Our target was a MarR family DNA-binding transcriptional regulator from Alphaproteobacteria.

Here is its sequence: MTAKMIFSEELWKVSRKMRTLFDARVRAEGLTLPRARALILLAKKDCVNQTELAEALEIEGPTLVPLLDGLERQGLIVRKPVDGDRRAKQVALTAAGQEQASHVNGLVKDFRSDVLKDVSEDDLKAAIRVFHAIARNMEAAC

And here is the starting nanobody, numbered sequentially along the chain: QVQLVETGGGLVQPGGSLRLSCTASGFISRLFAKTWYRQAPGKQRELVAVIGYLFGITNYTDSVRGRFTISRDNTKNMVYLQMNSLKPEDTAVYYCNVYLDDSWGQGTQVTVSS

The two are predicted to dock like this:
């Protein structure tokens, strides 16, 4: 059994486990992972139109609408129409949304610290170089 | 592999502002964290700012924190560096890249001088 086979299987399993564990932490705060991503992205800008936000989240417009509805129901965002374009509404965080975004940012940092505990900088850099090599090989295979 | 084109540099007075842009092409540039580096004359290239892929979380070297802002536009595959309150020590060639990647563009010269 080669290191390539073992690495492939373990990468698949570890990445799924990390996502599941982080999602559980986010859900404990009453959020979903997509909502948490949206909050953090909105915290970096005063206002973002919905098209820009969908692009930043890499999701389709129809998927974005229920996401924003949920955040608005939670009191975390407000939406304002933009004059002359009914689909280009501005989205901004409320004060509660800003606080929640800051908290989510902390969850990300804490999770990263927990799962990377005792992992050396050299090992992390080596792994990142492996990720880049894999990406190049996938591109070439297309 | 990746084509990296940095623009927006120039000559500016201390206290001034510049906005750098980076256009990257290729599969890797869409997948991974983006960075800005700079290299002053006679010095090693240093990391200036990084923006993460999934959450867009940013980090900065201490000397630019609070003055520089990294951002990205995923649709256009562009990365930006807004530089405010520029100081003479910010004079350098600025490069964008994927974190730890060894492929470099020509960079864009930023000169802060009276």
């Amino acid at each position: 059994m080669t290191a390539k086979m073992i690495f492939s299987e373990e990468l698949w399993k570890v990445s799924r486990k990390m996502r599941t564990l982080f999602d559980a932490r986010v859900r404990a705060e009453g959020l979903t992972l997509p909502r948490a991503r949206a909050l953090i992205l909105l915290a970096k800008k005063d206002c973002v139109n919905q098209t820009e936000l969908a692009e930043a989240l890499e999701i389709e417009g129809p998927t974005l609408v229920p996401l924003l509805d949920g955040l608005e129901r939670q009191g975390l965002i407000v939406r304002k129409p933009v004059d002359g374009d009914r689909r280009a509404k501005q989205v901004a965080l409320t004060a509660a949304g800003q606080e929640q975004a800051s908290h989510v940012n902390g969850l990300v940092k804490d999770f990263r610290s927990d799962v990377l505990k005792d992992v050396s900088e050299d090992d992390l850099k080596a792994a990142i170089r492996v990720f880049h090599a894999i990406a190049r090989n996938m591109e070439a295979a297309c | 592999q990746v084509q990296l084109v940095e623009t927006g540099g120039g000559l500016v007075q201390p206290g001034g502002s510049l906005r750098l842009s980076c256009t990257a092409s290729g599969f890797i540039s869409r997948l991974f964290a983006k960075t800005w580096y700079r290299q002053a004359p006679g010095k090693q290239r240093e990391l200036v700012a990084v923006i993460g892929y999934l959450f867009g979380i940013t980090n900065y070297t201490d000397s630019v924190r609070g003055r520089f802002t990294i951002s990205r536009d995923n649709t256009k595959n562009m990365v930006y560096l807004q530089m405010n309150s520029l100081k003479p020590e910010d004079t350098a060639v600025y490069y964008c890249n994927v974190y730890l990647d060894d492929s470099w563009g020509q960079g864009t010269q930023v000169t802060v001088s009276s």

Nobody measured binding here; every structure and every effect you will hear about came from computational prediction.

We began with I28V in the binder's CDR1, where the isoleucine rested against the target's A135 and R136. Following this mutation, the complex was predicted to be about equally stable. The shorter valine only grazed those residues and nearby H132 and E139, so a snug fit here apparently mattered little. The starting design remained the current lead.

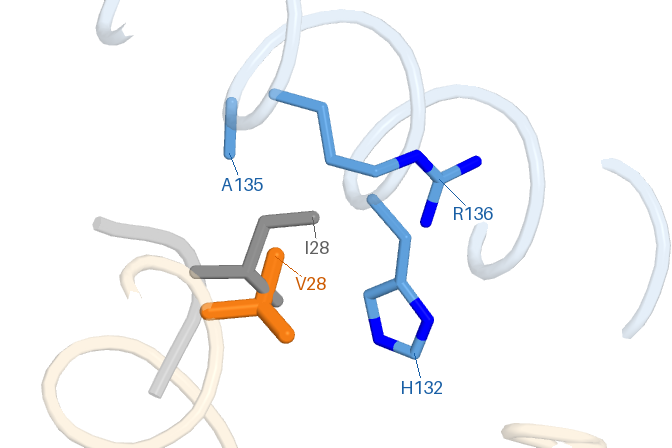
Here is I28V beside the target's H132, A135 and R136, with the old side chain gray, the new one orange and target residues blue. These views use one predicted model apiece and draw its polar contacts as dashes; only those that persist from model to model count as bonds in the text.

Further along CDR1 came F32D, replacing a ring that lay against the target's F131, H132 and A135. The sequence containing F32D was predicted to bind far more loosely. There was no reliable pose to inspect, but a charge pressed against this largely nonpolar patch would plausibly be costly. We kept the phenylalanine.

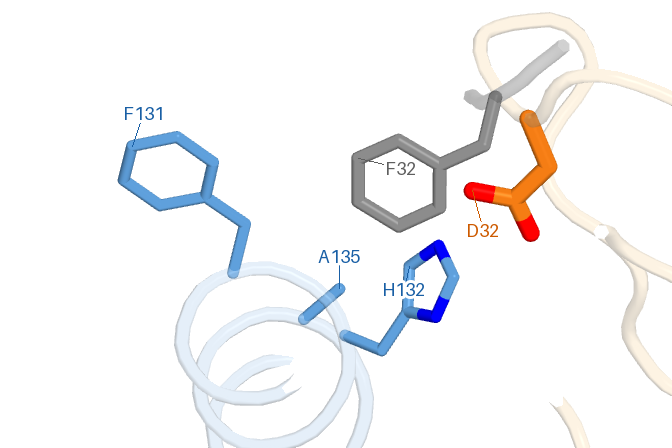
This shows F32D with the target's F131, H132 and A135.

What about F32L, which put a leucine in place of that same ring? Edited this way, the binder was expected to bind less strongly, and we dropped the mutation. Again the model could not place it with confidence. Being hydrophobic was evidently not enough, and perhaps the branched side chain fitted the patch poorly.

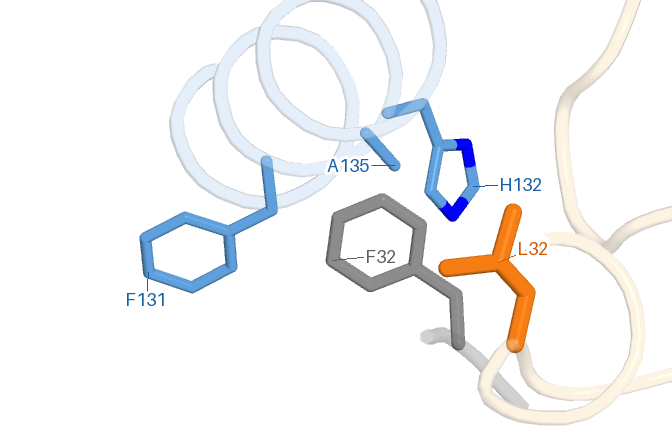
This is F32L alongside the target's F131, H132 and A135.

We moved to CDR2 with L54Y. The leucine lay against the target's R37, and its backbone made a hydrogen bond to that residue. Following L54Y, the modelled complex was more stable, and this mutant became the current lead. Tyrosine kept both interactions, so the contacts alone did not explain the gain, although a flat ring is often a good partner for arginine.

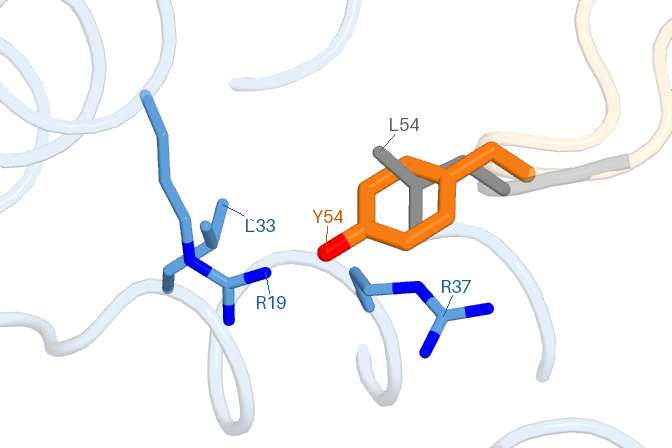
Here we see L54Y with the target's R19, L33 and R37.

Then Y54F removed the hydroxyl from that tyrosine beside the target's R37. This sequence bound with essentially unchanged tightness in the prediction. Phenylalanine preserved the packing and the backbone hydrogen bond, and also reached the target's L33. That suggested the ring mattered more than the hydroxyl. Y54 stayed.

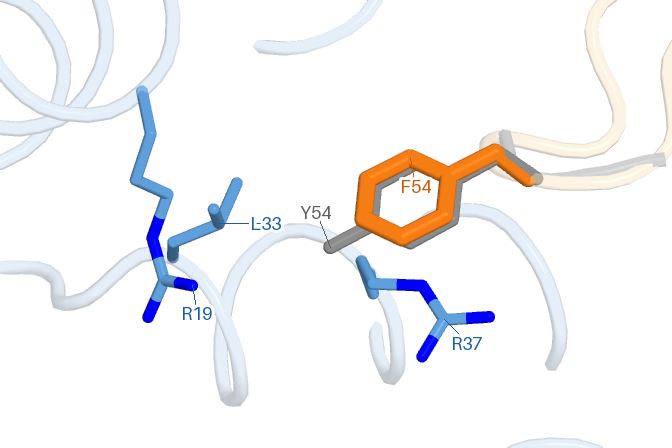
This view shows Y54F with the target's R19, L33 and R37.

In CDR3, V98I lengthened a valine that just brushed the target's H132. With this mutation, the binder was expected to bind about as strongly. Isoleucine did settle against H132, but the added contact seemed to be worth little, and we kept valine.

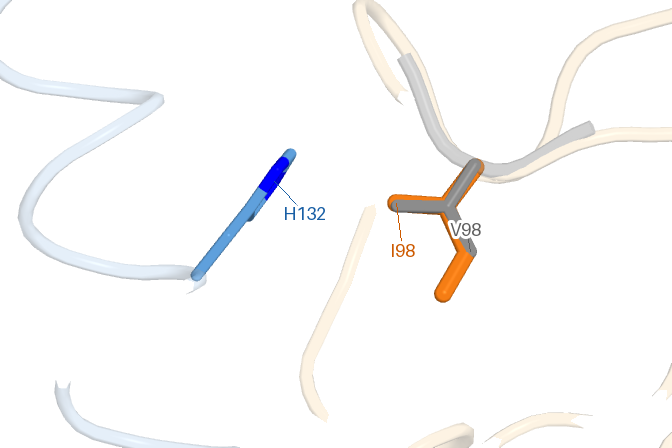
Here is V98I next to the target's H132.

Back in CDR2, I57D put an acid in place of an isoleucine that touched the target's N105 and V108. Following I57D, the complex was computed to be more stable. The aspartate formed a salt bridge with the target's R112. Elsewhere, the binder's framework residue T75 gained contact with the target's E52, while the binder's F55 lost contact with L33. With K109 also close to R112 on the target, a negative charge probably suited this spot better than a hydrocarbon. The current lead now carried L54Y and I57D.

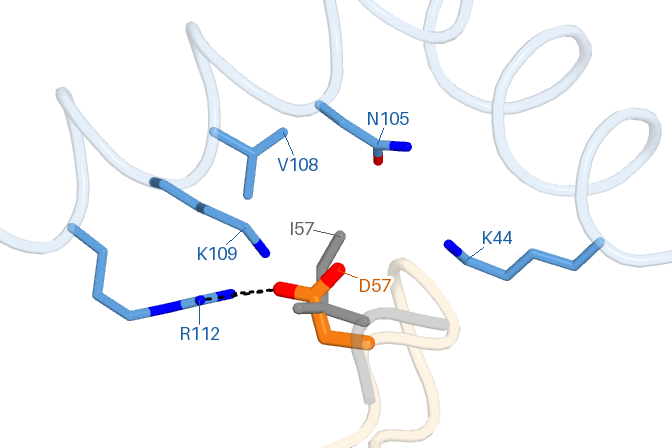
This shows I57D among the target's K44, N105, V108, K109 and R112.

The next mutant combined D57Y in CDR2 with D101I in CDR3. Those aspartates formed salt bridges with the target's R112 and R136, respectively. The sequence containing both mutations was predicted to bind with about the same tightness. Both bridges disappeared: Y57 scarcely reached R112, and I101 leaned on the target's H132. Meanwhile the binder's F27 met the target's M138, and the binder's R30 paired with the target's E55. These gains may have balanced the losses, but we kept neither mutation.

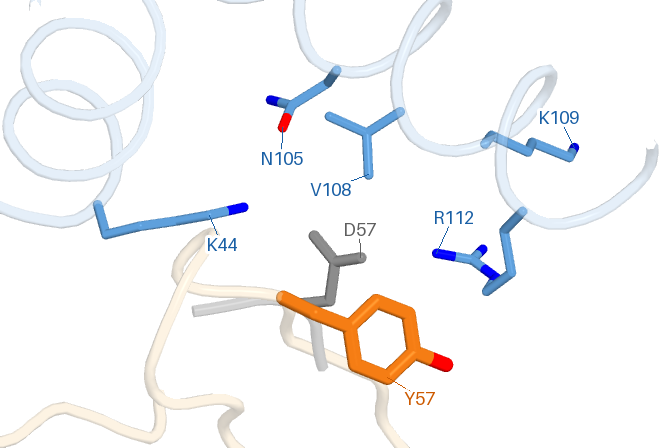
Here is D57Y from that pair, with the target's K44, N105, V108, K109 and R112.

Now consider Y53R, at a CDR2 tyrosine that in the current lead only skimmed the target's E58. So edited, the binder was expected to bind less strongly. Yet the arginine did form a salt bridge with E58. The binder's I28 also shifted from the target's A135 to H132, and its F55 regained L33. These contacts gave no clear explanation, but notice that a new salt bridge did not guarantee a better prediction. We retained Y53.

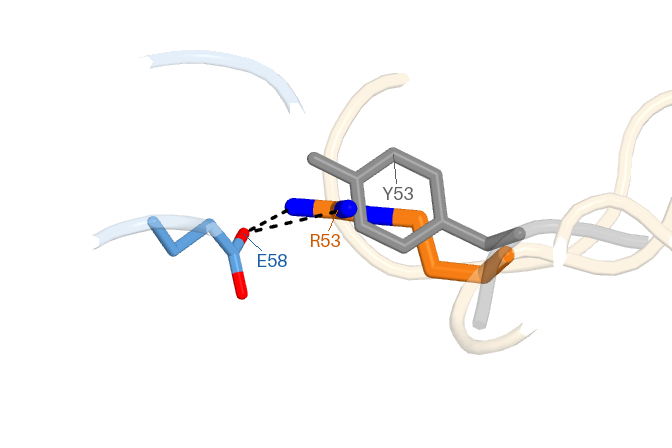
This is Y53R beside the target's E58.

D101A trimmed away the CDR3 carboxylate that paired with the target's R136. Following D101A, the predicted complex was about equally stable. Alanine made no lasting contact, while the binder's neighboring L100 picked up the target's R129. The bridge to R136 therefore looked dispensable, and the current lead was unchanged.

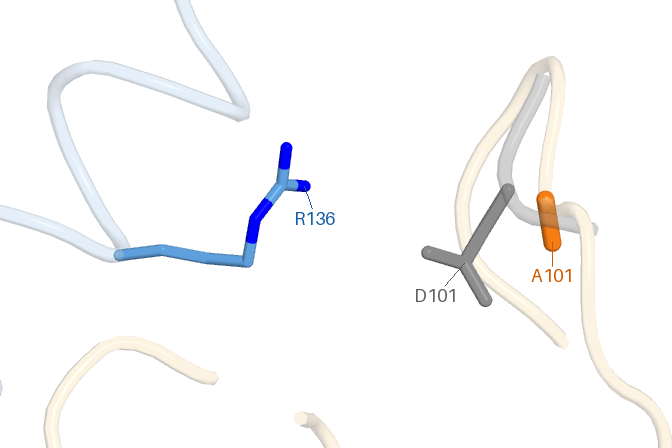
Here we have D101A with the target's R136.

We then saw D57Y on its own, replacing the aspartate paired with the target's R112. This sequence bound more loosely in the prediction. Tyrosine lay against the target's I40, N105 and V108 and hydrogen-bonded to N105. The binder's I28 reached the target's E139, and the backbone of its G56 bonded to the target's K44. However, the bridge to R112 was gone, as was the one from the binder's D101 to R136. Since that second bridge seemed expendable, losing the charge at 57 was the likelier cause. D101I may have compensated in the earlier pair, though it was never tried alone. We kept D57.

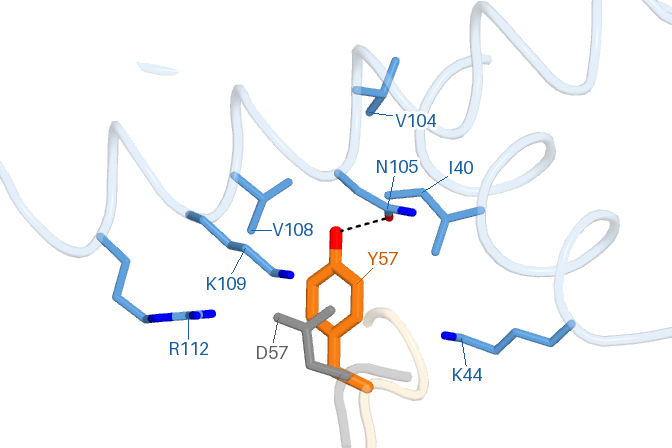
This shows D57Y with the target's I40, K44, V104, N105, V108, K109 and R112.

Another mutant joined F32Y in CDR1 with Y99K in CDR3. F32 had been lying against the target's F131, H132 and A135, and Y99 against its I128. With both mutations, the binder was expected to bind far less strongly, and no dependable pose emerged. The added hydroxyl may have been hard to accommodate, or lysine may have been unwelcome beside hydrophobic I128 and basic K125 on the target. We could not separate the two, and discarded both.

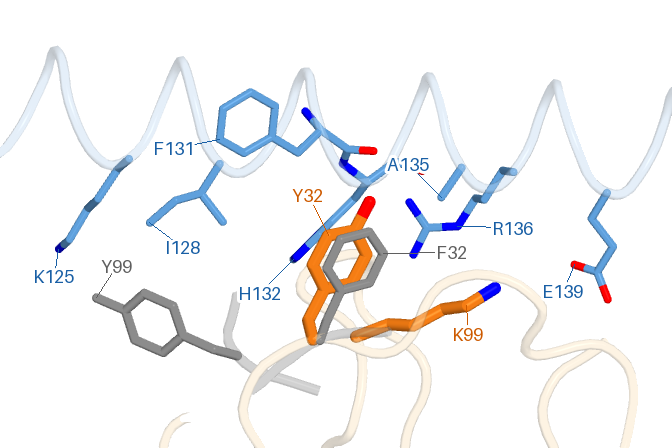
Here F32Y and Y99K are laid onto the earlier design's pose, with the target's K125, I128, F131, H132, A135, R136 and E139.

Next, G52S and G56W changed two CDR2 glycines together. G52 had no steady contact with the target, and G56 made only glancing contact with its K44. Following these mutations, the modelled complex was more stable. Tryptophan spread across the target's R37, L41 and K44, with a backbone hydrogen bond to K44, while serine still made no steady contact. The binder's I28 gained the target's E139, and its T75 lost E52. A broad ring against leucine and the long stems of two basic residues was a plausible source of the gain, but serine could have helped shape the loop. Both mutations entered the current lead.

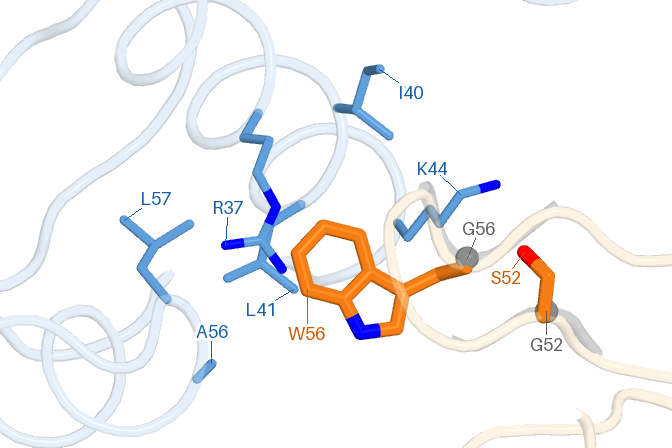
This shows G56W and G52S with the target's R37, I40, L41, K44, A56 and L57.

On that background came F32N, at a ring now touching the target's H132 and A135. The sequence containing F32N was predicted to bind about as tightly. Asparagine hardly reached H132, but CDR2 adjusted. The binder's F55 backbone and D57 side chain both engaged the target's K44, and its W56 traded the target's R37 for A56. Perhaps the remodelled CDR2 made the ring less necessary, or a small neutral amide was simply easier to accommodate than the earlier replacements. F32 stayed.

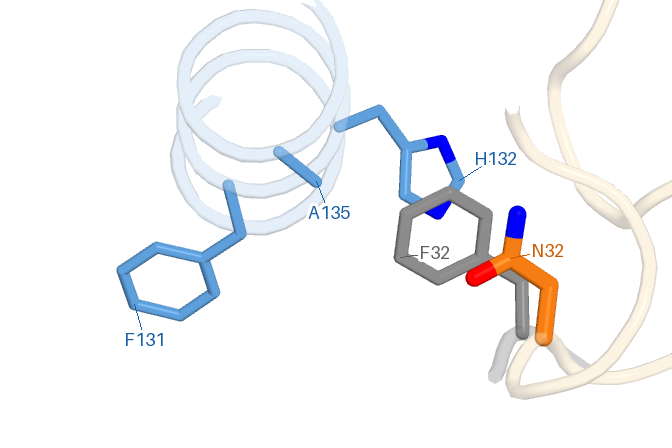
Here is F32N with the target's F131, H132 and A135.

F55M replaced the CDR2 ring nestled among the target's F22, R37, I40 and V108. Edited this way, the binder was expected to bind less strongly. Of those partners, methionine kept only I40, and the binder's W56 also lost R37. The target's K44 gained a hydrogen bond from the M55 backbone and a salt bridge from the binder's D57, apparently without making up the difference. A slender, flexible chain probably could not fill the site as the ring had, so we kept F55.

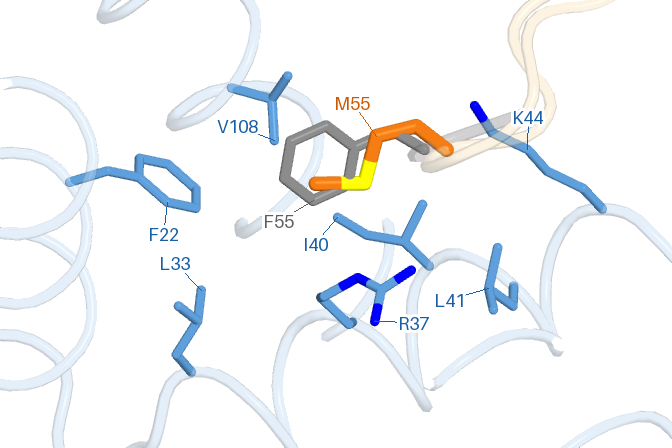
This is F55M among the target's F22, L33, R37, I40, L41, K44 and V108.

D101N neutralized the CDR3 aspartate, which by now was only just in reach of the target's R136. Following D101N, the complex was computed to be about equally stable. Asparagine held no steady contact, and the binder's F55 picked up the target's L33. As with alanine, the charge here seemed to matter little, and the current lead stood.

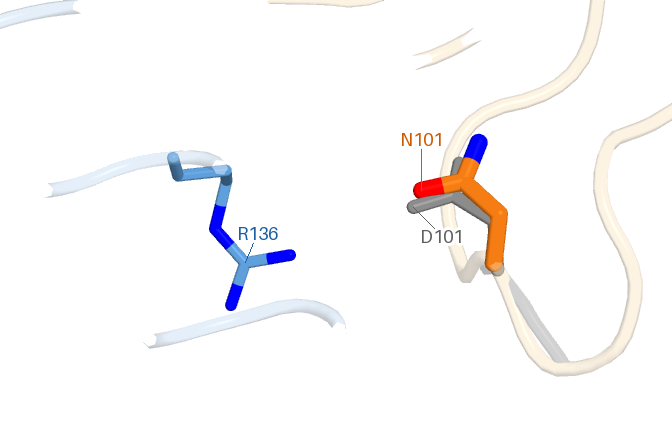
Here we see D101N near the target's R136.

So the best design overall carried G52S, L54Y, G56W and I57D, all in CDR2. It was predicted to bind far better than the starting nanobody, and its interface was modelled with confidence.

Here is its sequence: QVQLVETGGGLVQPGGSLRLSCTASGFISRLFAKTWYRQAPGKQRELVAVISYYFWDTNYTDSVRGRFTISRDNTKNMVYLQMNSLKPEDTAVYYCNVYLDDSWGQGTQVTVSS

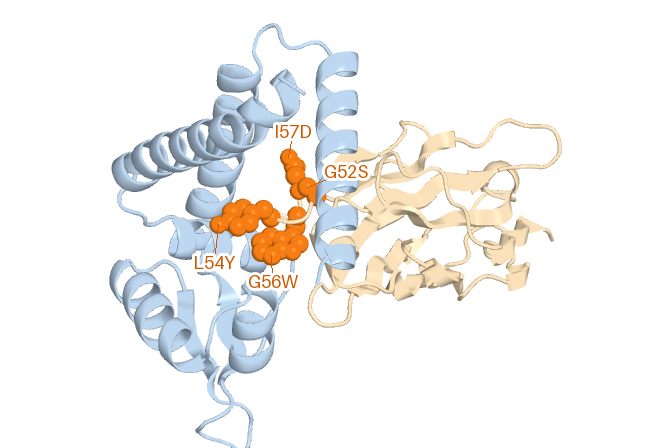
This is the whole final complex, with the target pale blue, the binder pale orange and the side chains that differ from the start as orange spheres.

What, then, did this target want from a binder? Above all, the predictions favored a run of aromatic rings in CDR2, followed by an acid. Position 54 took tyrosine or phenylalanine against the target's R37. Position 55 preferred phenylalanine among the target's F22, R37, I40 and V108. Tryptophan at 56, tested only together with serine at 52, covered the target's R37, L41 and K44. Aspartate at 57 paired with the target's K109 and R112 in the final model, and tyrosine at 53 hydrogen-bonded to its E58.

On the target's C-terminal helix, the predictions supported keeping the binder's F32 against H132 and A135, although asparagine was tolerated in the final background. The binder's Y99 and L100 covered the target's I128, but neither was changed alone. Positions 28, 98 and 101 accepted the single mutations tried, with no predicted gain.

The predictions argued against aspartate or leucine at binder position 32, F32Y together with Y99K, arginine at 53, methionine at 55, and tyrosine at 57 on its own. They favored rings that fitted the surface and an acid beside its basic patch, while extra contacts or salt bridges elsewhere often brought no benefit.